# Mutating a minibinder against a Lactococcus mobilisation domain protein

The target is a bacterial mobilisation domain-containing protein from Lactococcus.

Target sequence: MNDAERFRDKHVHFMTTAEEKSQLKKNMRQAGYETLGSYLLKMGLEGIIINVDFSELRGALGDIGSLRNEFNRIGNNINQVTKHVNESKEIDAMDVYLLQEEVDRLKKQIEQFEKNVVARFNEKLRQLGVN

Starting binder sequence: NNFDFGIGNFTPSELEQLDRANERQYRKFKLQARMKELILQIIKAQVDPDGTDAEIARLKAELAAVAAEYAAE

Modelled complex:
Amino acid sequence: MNDAERFRDKHVHFMTTAEEKSQLKKNMRQAGYETLGSYLLKMGLEGIIINVDFSELRGALGDIGSLRNEFNRIGNNINQVTKHVNESKEIDAMDVYLLQEEVDRLKKQIEQFEKNVVARFNEKLRQLGVN
Amino acid sequence: NNFDFGIGNFTPSELEQLDRANERQYRKFKLQARMKELILQIIKAQVDPDGTDAEIARLKAELAAVAAEYAAE
């Protein structure tokens, strides 16, 4: 015990706002520590340094957004073709309606897929100890 | 715990498998988008007075190829 205390002979200094210091002390007490120094040292040495690559998540969500827009554009084009089919009477309008239903169903599946991707990322953060 | 414990519920191999499954699902959606677009192009060619049987047959062949790719995913 005492060898560890003599072992530590260097200072670390930094400034906080009064609100930041109060919050740090609250967190310290909640974790069961009596000194801010011991609390911060343990968090700094044994805490998880989160190097989470948010660019990869942003890229995945961007790709999903582009996919959603693609299906929206297809649906709009189906609506325009439906007008031509109804006017011409050469194609069964029910077939075009069923195509639109399939597109709408796929849009809902894409929304659920996006939620699953976000949920997986949040689980990854939880396992890394980000609070 | 140390800096490694945050992924304790999944092994690195299991996390890689989950990432590959998400990538496969994205590719499947892209293929479905292509299939729906091709179906729409076929319908447009069928109602177009200038549409040709050769163009429709080409589009149907491409649709069949994309559908086979989707099934292989």
């Amino acid at each position: 015990m005492n060898d560890a205390e003599r072992f530590r002979d260097k200072h670390v200094h930094f400034m906080t706002t009064a609100e930041e210091k109060s919050q740090l002390k609250k967190n310290m007490r909640q974790a069961g520590y009596e000194t801010l120094g011991s609390y911060l040292l343990k968090m700094g040495l044994e805490g998880i340094i989160i190097n989470v690559d948010f660019s990869e998540l942003r890229g995945a969500l961007g790709d999903i957004g582009s996919l959603r827009n693609e299906f929206n554009r297809i649906g709009n084009n189906i609506n325009q073709v439906t007008k031509h089919v109804n006017e011409s009477k050469e194609i069964d309008a029910m077939d075009v309606y069923l195509l639109q239903e399939e597109v709408d169903r796929l849009k809902k599946q894409i929304e659920q897929f996006e939620k699953n991707v976000v949920a997986r990322f949040n689980e990854k953060l939880r396992q890394l100890g980000v609070n | 715990n140390n800096f490694d414990f945050g992924i304790g519920n999944f092994t690195p191999s299991e996390l890689e498998q989950l990432d590959r499954a998400n990538e496969r699902q994205y590719r499947k959606f892209k293929l479905q988008a292509r299939m729906k677009e091709l179906i729409l192009q076929i319908i447009k060619a069928q109602v177009d007075p200038d549409g040709t049987d050769a163009e429709i047959a080409r589009l149907k062949a491409e649709l069949a190829a994309v559908a086979a790719e989707y099934a292989a995913e």

All structures and binding effects described here are computed predictions, and none has been measured.

## 1. N9→D and Y26→R

Problem: Binder loop residue N9 grazes target E123 and R126, while Y26, in the binder's first helix, rests against target D63, L67 and F113. What do N9→D and Y26→R do together?

Solution: They are predicted to impair binding severely, so the starting design stays. No reliable bound structure emerges. Losing the aromatic ring beside target L67 and F113 is a plausible cause, but the two mutations cannot be separated.

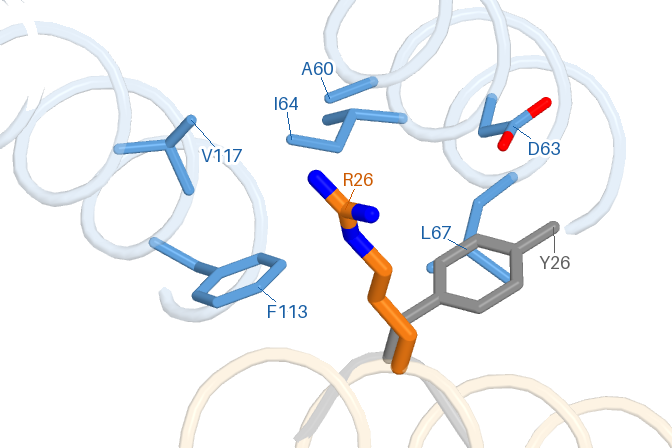
Y26→R overlaid on the earlier pose, with the old side chain gray, the new one orange and target residues, including D63, L67 and F113, blue. Throughout, dashed lines are the polar contacts of just the one model drawn; the text counts only contacts that most of the models share.

## 2. I7→K

Problem: Binder I7 lies in a loop and only brushes target Q127. How does I7→K fare?

Solution: It is expected to help binding and is carried forward. K7 has no lasting contact with the target, but binder F5 now meets target A119. Lysine may suit a mostly exposed position and let the loop settle differently.

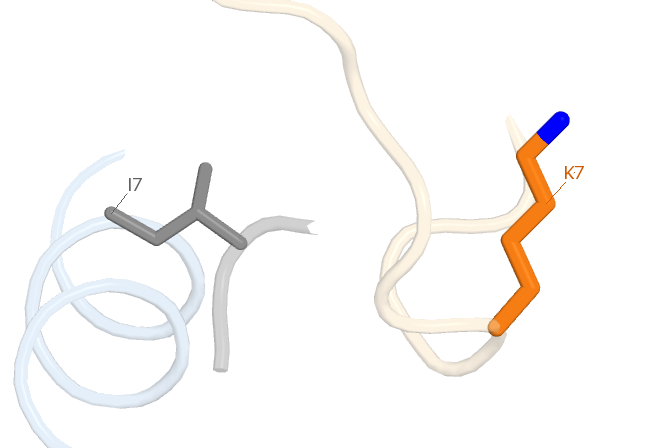
I7→K, with the old binder overlaid on the new pose and no target residue close enough to draw.

## 3. L40→Q

Problem: In the first helix, binder L40 nestles against target N77, I78 and V81. What follows from L40→Q?

Solution: This mutation is predicted to impair binding greatly and is dropped. Q40 touches only target I78. A polar amide probably replaces leucine poorly on this largely hydrophobic patch.

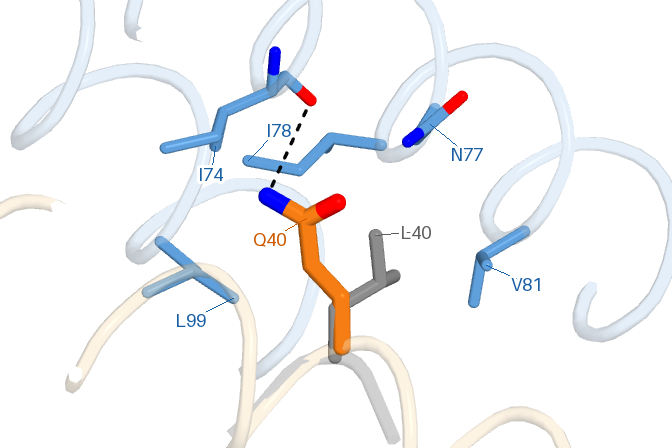
L40→Q beside target N77, I78 and V81.

## 4. L18→K and L40→F

Problem: Binder L18, in the first helix, leans on target R120, and binder L40 meets target N77, I78 and V81. What happens with L18→K and L40→F?

Solution: The pair is expected to hurt binding badly and is discarded. The variant cannot be placed on the target with confidence. Lysine may repel target R120, and phenylalanine may be too bulky for leucine's place; either could account for the result.

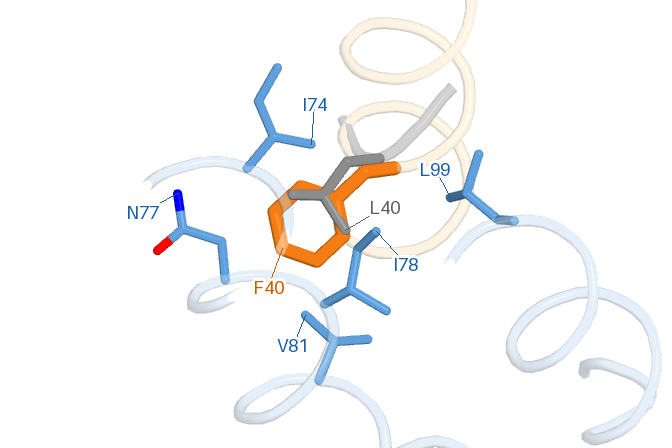
L40→F overlaid on the earlier pose, near target N77, I78 and V81.

## 5. K30→M and L40→G

Problem: Binder K30, in the first helix, touches target L67 and forms a salt bridge with target E70. Binder L40 covers target N77, I78 and V81. How do K30→M and L40→G compare with the best design so far?

Solution: They are predicted to impair binding sharply, and neither is kept. The bound arrangement is uncertain. Methionine cannot form a salt bridge, while glycine removes a hydrophobic side chain and tends to destabilize helices, so both may contribute.

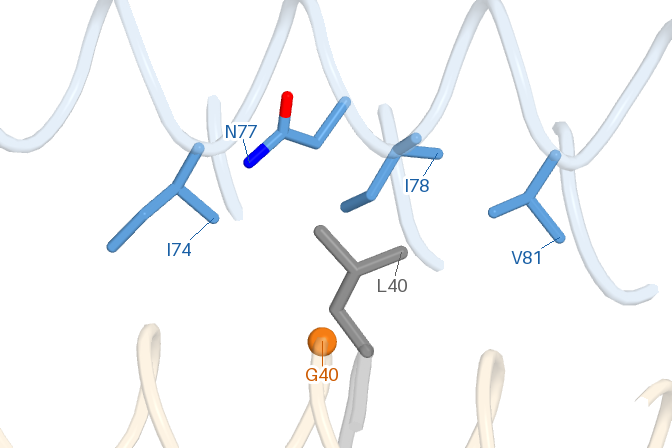
L40→G with target I74, N77, I78 and V81.

## 6. G6→S

Problem: Binder loop residue G6 makes no consistent contact with the target. Does G6→S matter?

Solution: It is predicted to improve binding and joins I7→K in the best design so far. S6 has no stable target contact either, but binder F5 gains contact with target E123, binder I43 with target V96, and binder V47 with target H84. Serine might restrain the loop, although the contacts give no direct explanation.

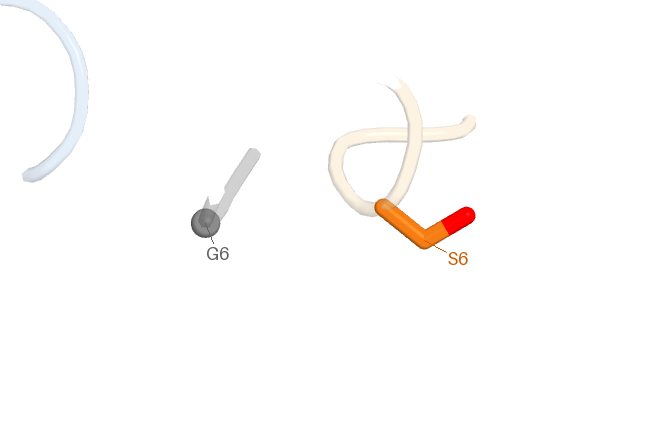
G6→S, with the old binder overlaid on the new pose and no target residue within drawing range.

## 7. L15→Y

Problem: Early in the first helix, binder L15 lies against target R120 and makes a backbone hydrogen bond to it. What does L15→Y do?

Solution: It is expected to hurt binding greatly, so leucine stays. Y15 leaves target R120, touching target K124 and hydrogen bonding to target Q127 instead. Binder N2 loses its hydrogen bond to target N116, and binder F5 and V47 lose target A119 and H84, respectively. The larger ring may shift the binder's seating.

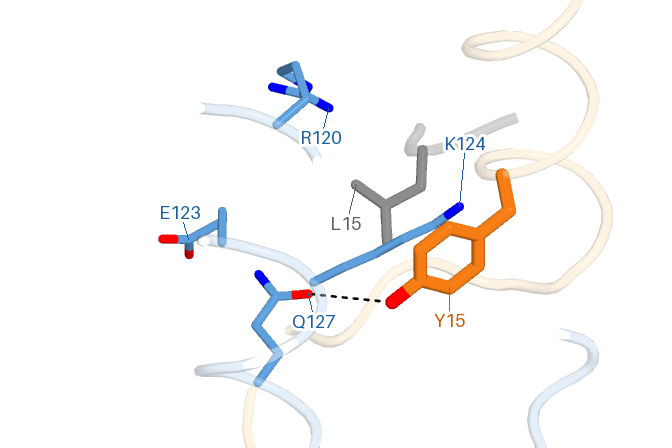
L15→Y among target R120, E123, K124 and Q127.

## 8. L15→K and I39→L

Problem: Binder L15 contacts target R120, and farther along the same helix, I39 touches target L99. What is the effect of L15→K with I39→L?

Solution: Together they are predicted to impair binding severely and are set aside. There is no dependable model of the complex. Repulsion between lysine and target R120 seems a likelier cause than the conservative I39→L, but neither is tested alone.

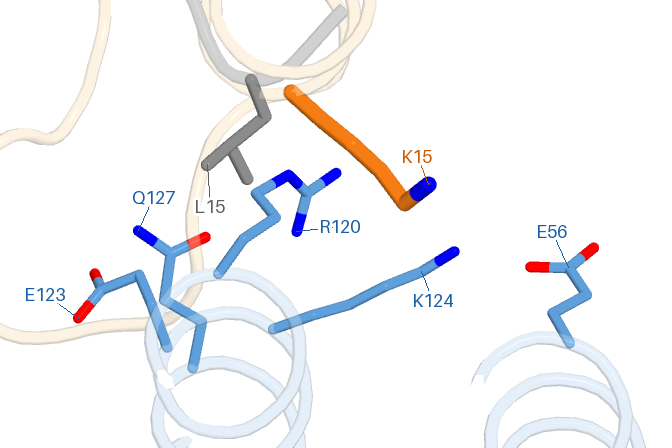
L15→K overlaid on the earlier pose, near target R120, E123, K124 and Q127.

## 9. Q25→R

Problem: Binder Q25, in the first helix, sits against target F113. How does Q25→R fare?

Solution: Arginine here is expected to hurt binding badly and is not adopted. The binder's position is unresolved. Although arginine can stack on aromatic rings, its length and charge may fit poorly beside target F113.

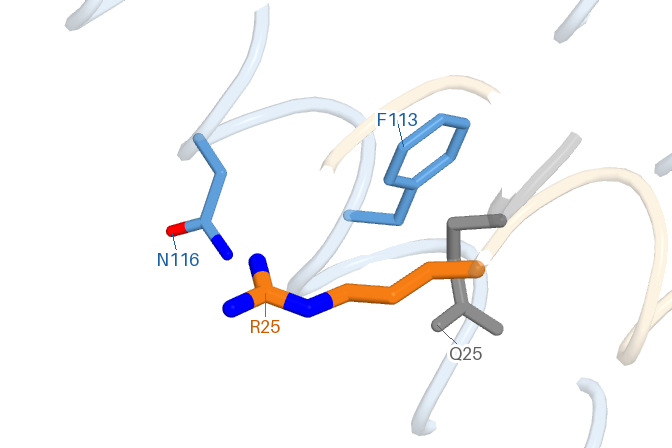
Q25→R overlaid on the earlier pose, beside target F113 and N116.

## 10. N2→Q and F3→I

Problem: In the binder's opening loop, N2 touches target Q112 and hydrogen bonds to target N116, while F3 has no regular target partner. What comes of N2→Q and F3→I?

Solution: Predicted binding is about the same, and the best design so far stands. Q2 only skims target Q112 and N116, and I3 skims N116. Binder V47 trades target H84 for V85, and binder L15 loses its backbone hydrogen bond to target R120. The lost hydrogen bonds therefore seem dispensable here.

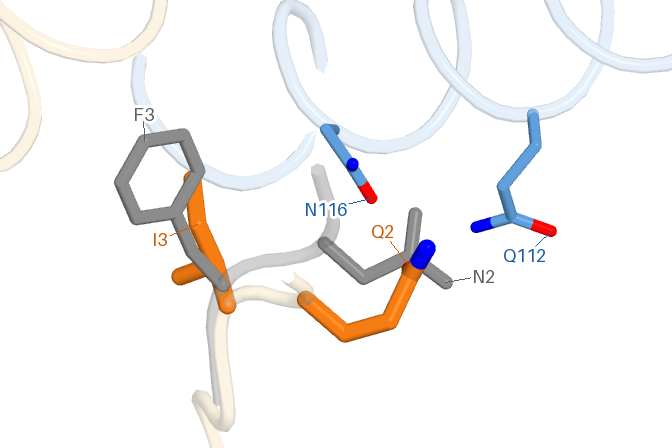
N2→Q and F3→I near target Q112 and N116.

## 11. Y26→E

Problem: The ring of binder Y26 extends from the first helix to target D63, L67 and F113. What happens with Y26→E?

Solution: The mutation is predicted to impair binding greatly, and tyrosine stays. No trustworthy complex results. Glutamate probably sacrifices hydrophobic packing while bringing negative charge near target D63. The earlier variant containing Y26→R is also consistent with a need for the ring.

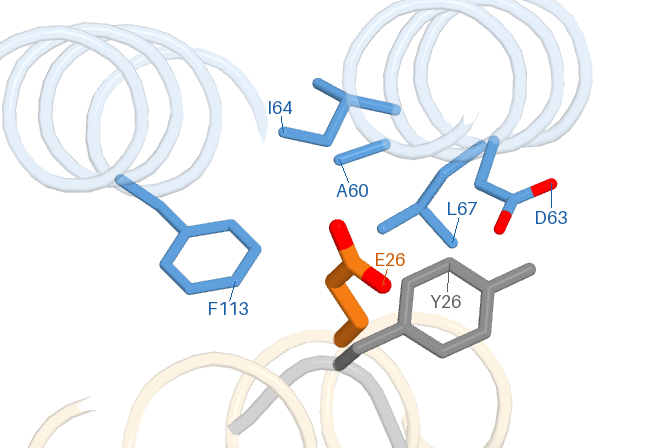
Y26→E overlaid on the earlier pose, near target D63, L67 and F113.

## 12. Q32→F

Problem: Binder Q32, in the first helix, contacts target L106. How does Q32→F change things?

Solution: It is expected to hurt binding severely and is dropped. No clear binding position is found, so contacts cannot explain why. Despite the hydrophobic neighbor, a rigid ring may not fit where flexible glutamine does.

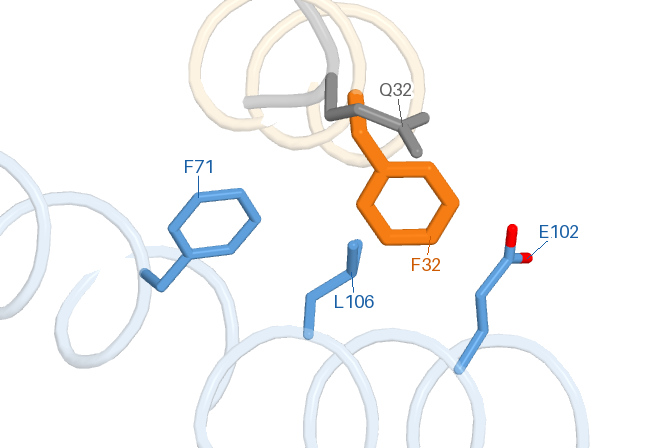
Q32→F overlaid on the earlier pose, with target F71, E102 and L106.

## 13. N22→S

Problem: Binder N22 is another first-helix residue resting on target F113. What does N22→S do?

Solution: This small substitution is predicted to impair binding sharply, so asparagine remains. The variant has no convincing placement on the target. Serine may be too short to reach target F113.

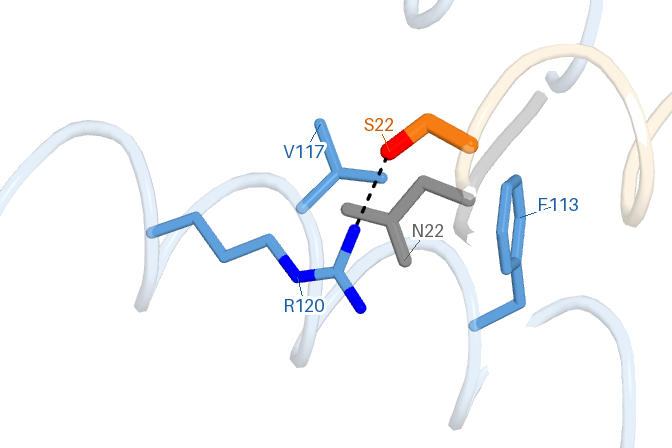
N22→S beside target F113, V117 and R120.

## 14. V47→E

Problem: Near the end of the first helix, binder V47 touches target H84 and I91. What is the effect of V47→E?

Solution: Glutamate is expected to hurt binding greatly and is not kept. E47 still meets target I91 and hydrogen bonds to target S88. However, binder N2 loses its hydrogen bond to target N116, and binder F5 and I43 lose target E123 and V96, respectively. Accommodating a charge beside hydrophobic I91 may displace the binder.

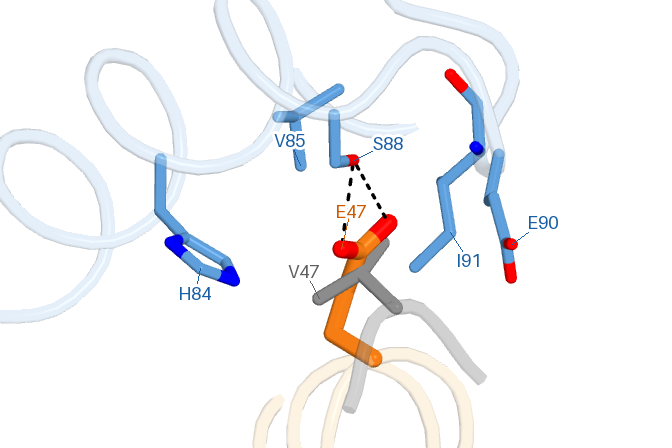
V47→E with target H84, S88 and I91.

## 15. L18→I and I39→K

Problem: Along the first helix, binder L18 rests on target R120 and binder I39 on target L99. How do L18→I and I39→K fare together?

Solution: The pair is predicted to improve binding, and both are carried forward. I18 keeps contact with target R120, though binder L15 loses its backbone hydrogen bond there. K39 still touches target L99 and adds a salt bridge to target E102. Lysine's hydrocarbon stem and charged tip plausibly suit this mixed surface, but neither mutation can be credited alone.

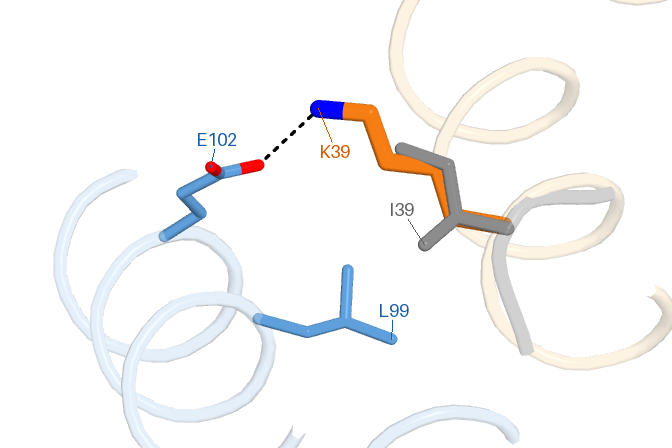
I39→K beside target L99 and E102.

## 16. F10→I

Problem: Binder loop residue F10 lies against target E123. What follows from F10→I?

Solution: Binding is expected to stay essentially unchanged, and F10 is retained. I10 still touches target E123 and makes a backbone hydrogen bond to target Q127, while binder N2 gains a hydrogen bond to target Q112. An aromatic ring appears unnecessary here.

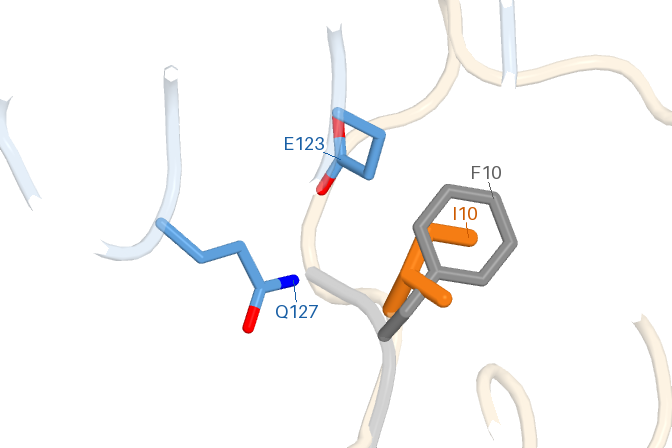
F10→I near target E123 and Q127.

## 17. N9→K and L15→R

Problem: Binder N9, in the loop, lightly brushes target R126, and binder L15, in the first helix, sits against target R120. What do N9→K and L15→R do?

Solution: They are predicted to impair binding, so neither is kept. K9 grazes target E123. R15 keeps target R120 and also touches and hydrogen bonds to target Q127. Binder N1 and N2 lose their hydrogen bonds to target N116, and binder F5 loses target E123. Either mutation may unsettle the loop, and positive charge beside target R120 may add a cost.

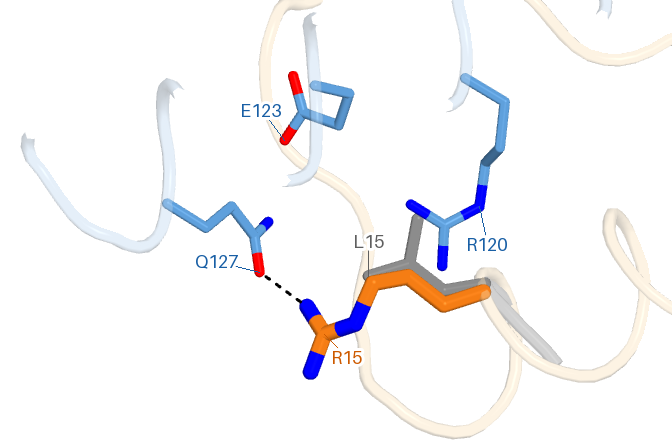
L15→R among target R120, E123 and Q127.

## The final design and what the target wants

The best design overall is variant 15, carrying G6→S, I7→K, L18→I and I39→K. Together these are predicted to improve binding greatly over the start, and the interface is modelled with confidence.

Final binder sequence: NNFDFSKGNFTPSELEQIDRANERQYRKFKLQARMKELKLQIIKAQVDPDGTDAEIARLKAELAAVAAEYAAE

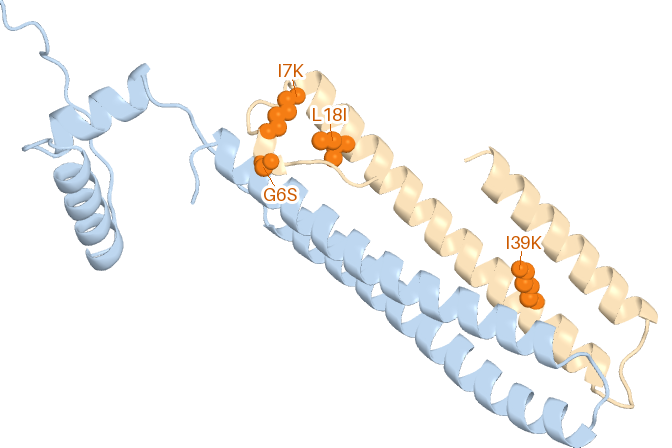
The final complex, with the target pale blue, the binder pale orange and side chains that differ from the start as orange spheres.

The predictions favor a long binder helix laid along the target's hydrophobic helical surface. At its center, aromatic Y26 and F29 cover target L67 and F113, with F29 also reaching target L106, Q109 and I110. Around them, the binder's amides N22, Q25 and Q32 are preferred to the shorter, charged and aromatic replacements tried, respectively. Moderately sized aliphatic side chains suit the flanks: L15 and leucine or isoleucine at position 18 against target R120, L40 against target I78 and V81, and V47 against target I91.

Charges in the favored design meet opposite charges: binder D19 pairs with target R120, binder K30 with target E70, and binder K36 and K39 with target E102. The roles of D19, F29 and K36 rest on modelled contacts alone, since none is mutated. In the binder's loop, the predictions favor serine at position 6 and lysine at 7, apparently through indirect effects, and tolerate the mutations tried at 2, 3 and 10.

The predictions disfavor glutamate at binder positions 26 and 47, glutamine at 40 and tyrosine at 15. Paired mutations also cast doubt on positive charge at 15, 18 and 26, and on a much larger or smaller residue at 40. Across these variants, preserving close packing is favored over adding a hydrogen bond at the edge of the interface.